A loop histidine stands beside a patch of prolines, leucines and a phenylalanine on the target, a DUF2249 domain-containing protein from Campylobacterota. A lysine and the acidic face of a helix add charge to this site, and the binder is a nanobody. All structures here are computed, and each change in binding is a prediction about the variant's interface, not a measurement.

Target sequence: MSEFTKIDLDARALEHPKPLEQAIRALRELNDENYLYMLHRKNPIPFIDLASEQGFQTLSREDETGNWHILIAKNPSVTLEELLRV

Starting nanobody: QVQLVESGGGLVQAGGSLRLSCAASGFTFPILASAWFRRAPGKEREFVAAILIASGTTYYADSVKGRFTISRDHAKNTVSLQMNSLRPEDTAVYYCAATTLVDVDFDNGGDYGYWGQGTRVTVSA

Co-folded model of the target and the binder:
Amino acid sequence: MSEFTKIDLDARALEHPKPLEQAIRALRELNDENYLYMLHRKNPIPFIDLASEQGFQTLSREDETGNWHILIAKNPSVTLEELLRV
Amino acid sequence: QVQLVESGGGLVQAGGSLRLSCAASGFTFPILASAWFRRAPGKEREFVAAILIASGTTYYADSVKGRFTISRDHAKNTVSLQMNSLRPEDTAVYYCAATTLVDVDFDNGGDYGYWGQGTRVTVSA
């Protein structure tokens, strides 16, 4: 069973630079026991690019209302699709 | 504090080449994407090329695709634009831009918060 702790980041109402500040902090806090779940109004391709190049797993999915769900994990044992709540 | 400094502009004959460089300094957040824009005499600023800094993924305006190459050098903290097969219509002031936005639209100058002073490129017939 998954025991991973969720780091929630709802960036939909945040103005620059808060989304970047919080996203970078979340990446620094990632370890083998947690994952990032981010909500955004757009697919944050540059941020996902950064996380992927640092070796994190990433998953990005648009829901039926046009909101984007972005999951990032350090632990290779995490199955991000199973953590998605859309 | 934050600076972008372009170099490499000048006068060149049509069919020639130039390489522009943009050095970044003073950033406290990572630059996520960089771009080149240009403004020709009497025209609006237009997108030329962009690059995602982490992966090196590139985007080009149709008018320059196949002739221009954007690249970055992590060690030197620079972004470059190699311009080949230059035409008189490439004559413009070229601006380096950078963004720390997580969700930039690559061809939208309004999404780039940091700009250089520009370097002039003149292509003679």

Numbering runs sequentially along each chain, not by an antibody scheme, and all mutations are in the binder. At the start, CDR1 lies against target L20, E21, I24, P46 and L50, and CDR2 follows the target helix from P46 to E53. CDR3 spans target H16, K42 and the pocket around F47.

G113->L, in CDR3, is predicted to bind better than the start. Glycine has no lasting contact with the target, whereas leucine rests against target H16, plausibly covering the ring with nonpolar surface. Binder D103 also trades a backbone hydrogen bond to target K42 for a salt bridge, and binder V104 replaces F106 against target P46. This variant becomes the current lead.

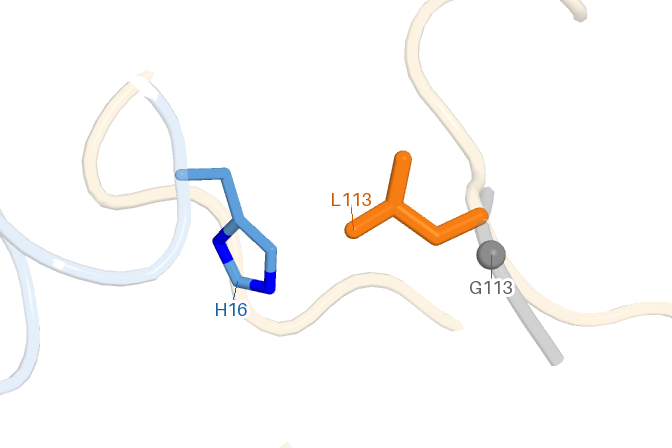
G113->L beside target H16, with the old side chain in gray, the new one in orange and the target in blue. These views use one predicted model apiece and draw its polar contacts as dashes; the text follows the consensus of the predictions, so the two can differ.

With F29->D/L101->A, the modelled interaction gets stronger. In CDR1, phenylalanine lies against target P17, L20 and E21, while aspartate keeps only L20. In CDR3, leucine leans on target H16, while alanine just grazes H16 and P46. These reduced contacts do not explain the gain, and this variant alone cannot apportion it. Both mutations are carried forward.

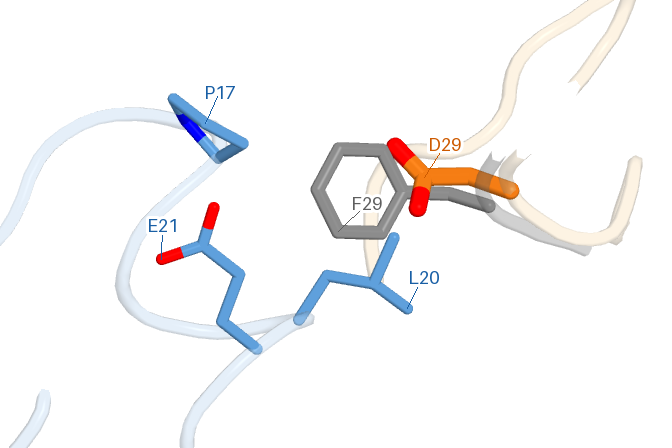
F29->D with target P17, L20 and E21.

A101->L gives a poorer predicted binder than the current lead. The restored leucine meets target H16 again, but neighbouring binder T100 loses its hydrogen bond to that histidine, suggesting that bulk here disturbs a more useful polar contact. With D29 present, alanine is the preferred residue, and it stays.

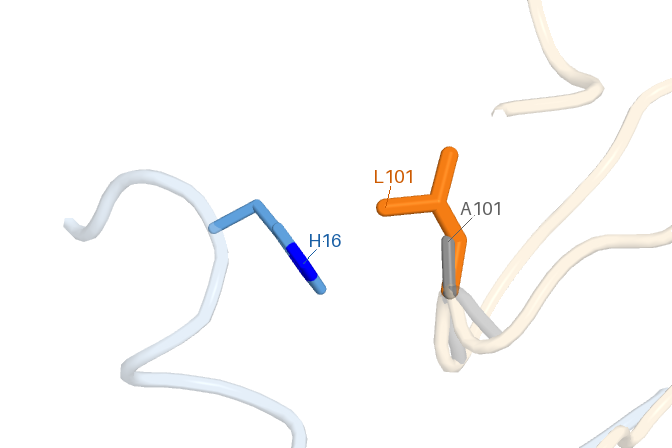
A101->L next to target H16.

S55->R, in CDR2, is expected to reduce affinity. Serine hydrogen-bonds to target D49 through both side chain and backbone. Arginine keeps the backbone bond and lies along target D49, S52 and E53, but forms no salt bridge. A positive charge near these acids apparently cannot replace a short, well-placed hydroxyl.

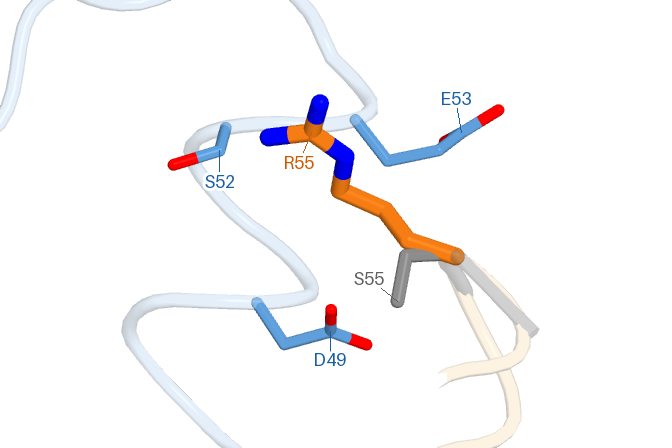
S55->R with target D49, S52 and E53.

L32->V is predicted to bind far more weakly. The CDR1 leucine sits against target P46 and L50, and with valine the nanobody cannot be placed reliably. The shorter, branched side chain may fail to reach this nonpolar patch, though there are no dependable new contacts to confirm that.

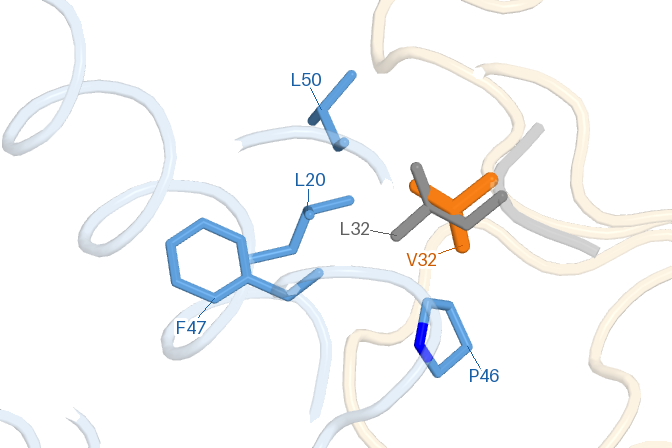
L32->V with target L20, P46, F47 and L50.

V102->F makes the modelled interaction much weaker. This CDR3 valine nestles among target P19, L20, H40, P44 and F47, and its backbone hydrogen-bonds to that of F47. Phenylalanine reaches further, to target A23 and M38, but the backbone bond disappears and binder D29 leaves target L20. The ring probably keeps the loop from seating properly.

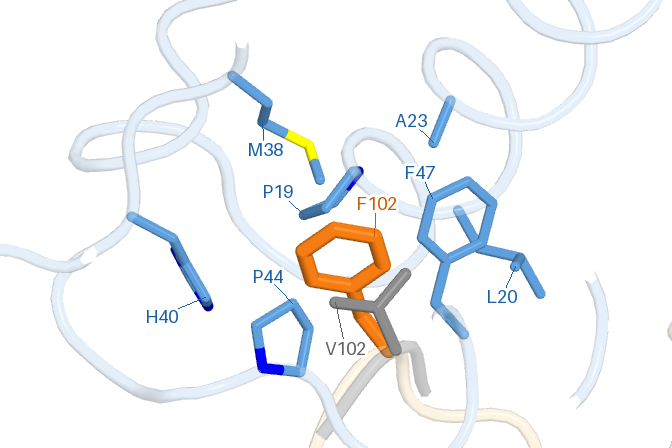
V102->F among target P19, L20, A23, M38, H40, P44 and F47.

A54->N/T100->L is a far poorer predicted binder. In CDR2, asparagine keeps alanine's contacts with target D49, L50 and E53 and shows a backbone hydrogen bond to D49. In CDR3, leucine gives up threonine's hydrogen bond to target H16 and only brushes H16 and L20. The missing bond, crowding against the helix, or both could be responsible.

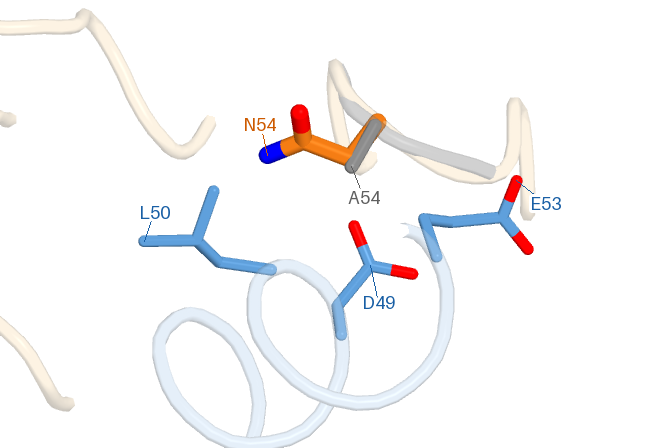
A54->N with target D49, L50 and E53.

L52->E/A101->R is predicted to bind much worse, and no reliable arrangement of the complex emerges. In the current lead, binder L52 rests on target P46 and D49, and binder A101 lightly touches target H16 and P46. Glutamate might be repelled by D49, and arginine might crowd a position where leucine is already disfavoured, but their effects cannot be separated.

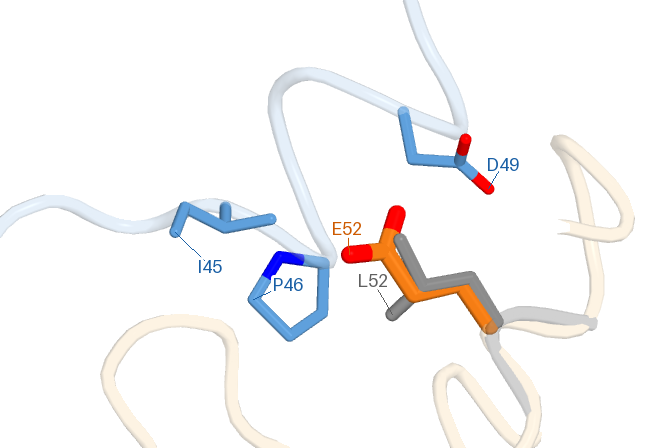
L52->E, laid onto the earlier design's pose, with target I45, P46 and D49.

V102->W is expected to reduce affinity sharply. Tryptophan keeps valine's contacts, including the backbone bond to target F47, reaches target A11, A23 and M38, and hydrogen-bonds to target H40. Elsewhere, however, binder D29, L32 and T100 lose their respective contacts with target L20, L50 and H16. Loss of the backbone bond therefore cannot explain both aromatic variants. More likely, a large ring fits this pocket only at the expense of the surrounding interface.

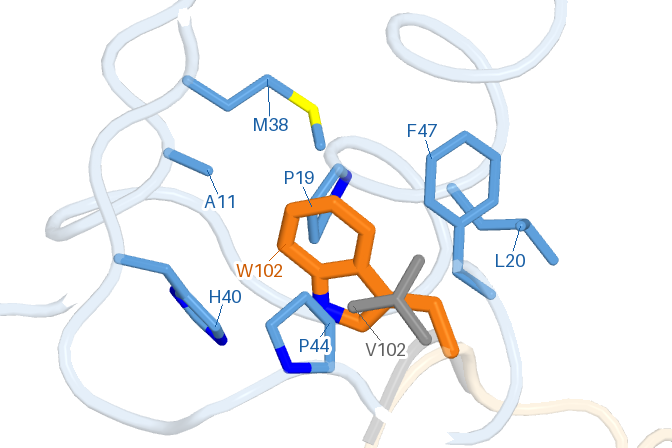
V102->W among target A11, P19, L20, M38, H40, P44 and F47.

Y59->H leaves predicted binding about the same. The CDR2 tyrosine only skims target I45, and histidine makes no persistent contact, as suits a peripheral position. The current lead keeps tyrosine.

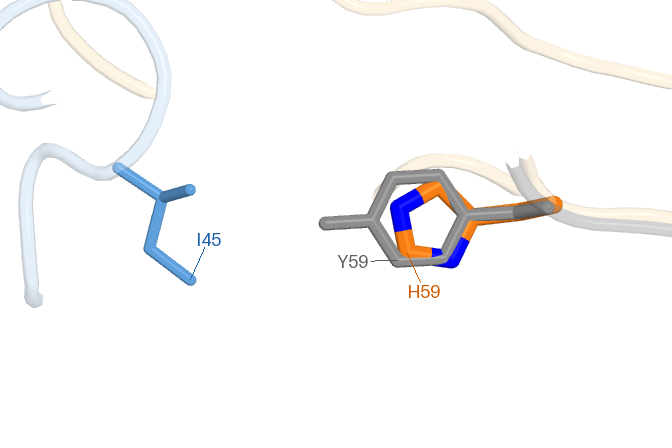
Y59->H near target I45.

For T100->I/D103->E, the modelled interaction gets weaker. Isoleucine touches target H16 but cannot hydrogen-bond to it as threonine does. Glutamate preserves aspartate's salt bridge to target K42 and contact with P44, yet touches target H40 without the former hydrogen bond. Binder D29 also comes close to the like charge of target E21. Any of these changes could contribute.

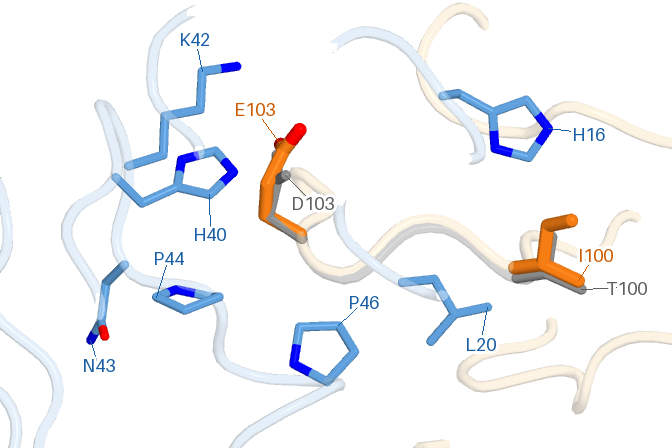
T100->I/D103->E with target H16, L20, H40, K42, N43, P44 and P46.

V104->D, in CDR3, is predicted to bind far worse. Valine covers target P46, whereas aspartate moves to target K42, N43 and P44 and hydrogen-bonds to the N43 backbone. Meanwhile, the bonds from binder T100 to target H16 and from binder V102 to target F47 vanish. Replacing a nonpolar contact with a charge seems to pull the loop out of position.

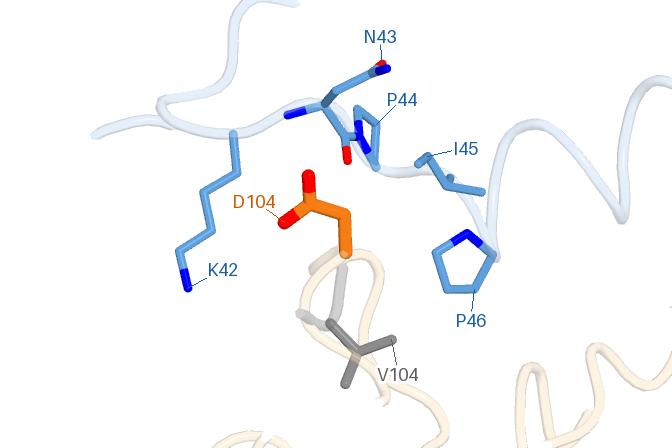
V104->D with target K42, N43, P44, I45 and P46.

T100->V/V102->W yields a much poorer predicted binder. The complex is too uncertain for its contacts to be read. Valine lacks the hydroxyl that threonine offers target H16, and tryptophan in the pocket around target F47 is already strongly disfavoured alone, so this says little about valine itself.

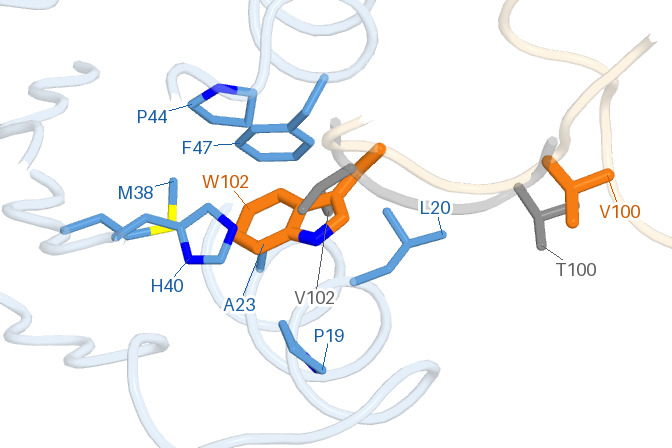
T100->V/V102->W with target P19, L20, A23, M38, H40, P44 and F47.

T58->A, in CDR2, is predicted to bind more tightly. Neither residue makes sustained contact with the target, although binder L52 gains a contact with target I45. An indirect adjustment of the loop is possible, but the contacts offer no firm explanation. The mutation joins the current lead.

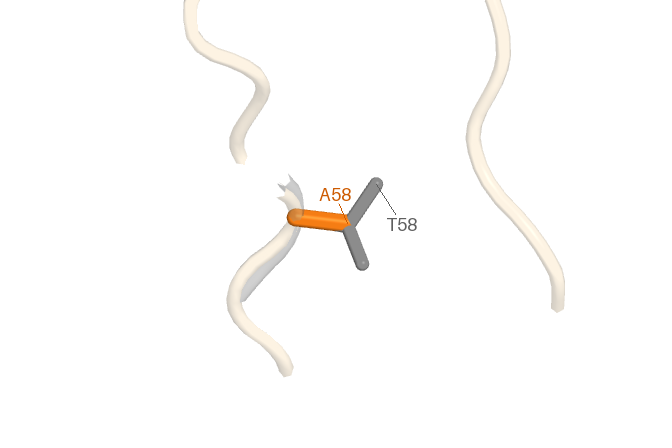
T58->A, with no target residue close enough to be drawn.

A54->V/D111->S weakens the modelled interaction greatly. Valine still touches target L50 and E53 but loses alanine's packing and backbone bond with target D49. In CDR3, serine drops aspartate's salt bridge to target K42, and binder D103 loses its bridge to that lysine too. Both the helix contact and the charge pairing suffer, so neither mutation can be singled out.

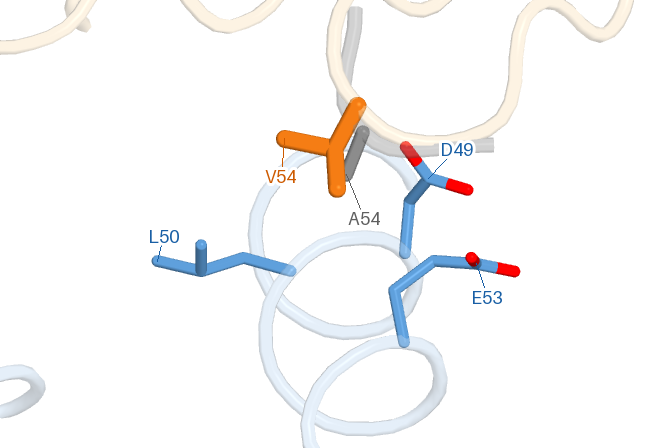
A54->V with target D49, L50 and E53.

T100->A is predicted to bind more weakly. Alanine loses the hydrogen bond to target H16 and scarcely reaches H16 or L20. Binder A101 also slips from target H16, and binder V102 from target H40. As a lone mutation, this supports the inference that threonine helps hold this stretch of CDR3 in place.

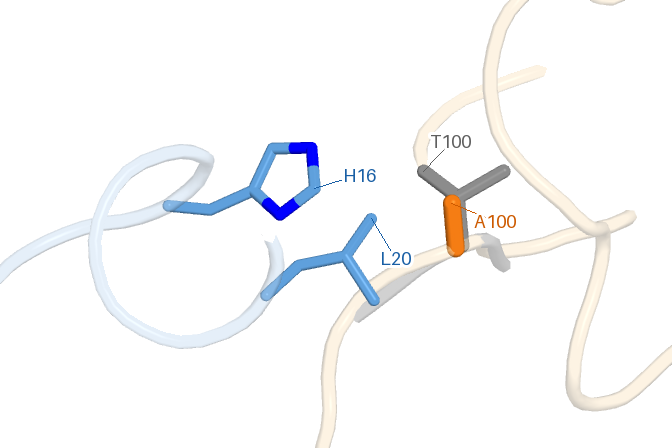
T100->A with target H16 and L20.

S55->G/V104->I is expected to reduce affinity by a large margin. Glycine retains the backbone bond to target D49 but loses serine's side-chain bond and its contact with target E53. Isoleucine only grazes target P46, where valine sits firmly, and binder F106 moves onto that proline. Binder D103 also loses its salt bridge to target K42. Either mutation, or the pair, may account for the drop, and neither is kept.

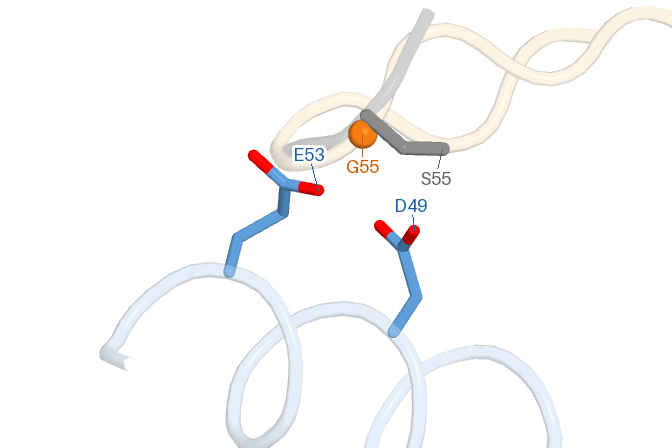
S55->G with target D49 and E53.

The best design overall carries F29->D/T58->A/L101->A/G113->L. It is predicted to bind far better than the start, and its interface is modelled with confidence.

Final sequence: QVQLVESGGGLVQAGGSLRLSCAASGFTDPILASAWFRRAPGKEREFVAAILIASGTAYYADSVKGRFTISRDHAKNTVSLQMNSLRPEDTAVYYCAATTAVDVDFDNGGDYLYWGQGTRVTVSA

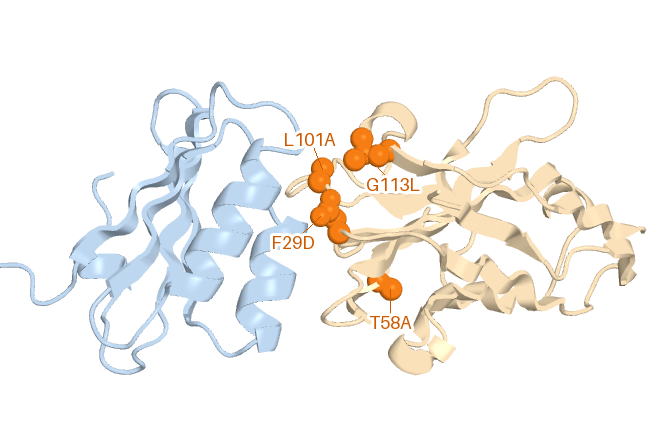
The whole final complex, with the target in pale blue, the binder in pale orange and side chains that differ from the start as orange spheres.

The predictions favor a binder that matches this target's nonpolar surface with moderately sized aliphatic side chains. Binder V102 fills the pocket around target F47, binder L32 spans target P46 and L50, and binder L52 and V104 also meet P46. Around target H16, they favor a hydrogen-bonding threonine at binder position 100, a small residue at 101 and leucine at 113. Serine at binder position 55 suits target D49, and alanine at binder position 58 appears to help indirectly. Binder A54 against the helix and the aspartates at 103 and 111 facing target K42 are worth keeping, though that evidence comes from paired mutations. Binder D105 also pairs with the lysine but is untested.

The changes to avoid in the binder are aromatic rings at 102, a shorter side chain at 32, a negative charge at 104, bulk at 101, and loss of the hydroxyl at 55 or 100. In these predictions, a side chain that touches more of the target is a poor trade when it unseats the hydrogen bonds and packing around it.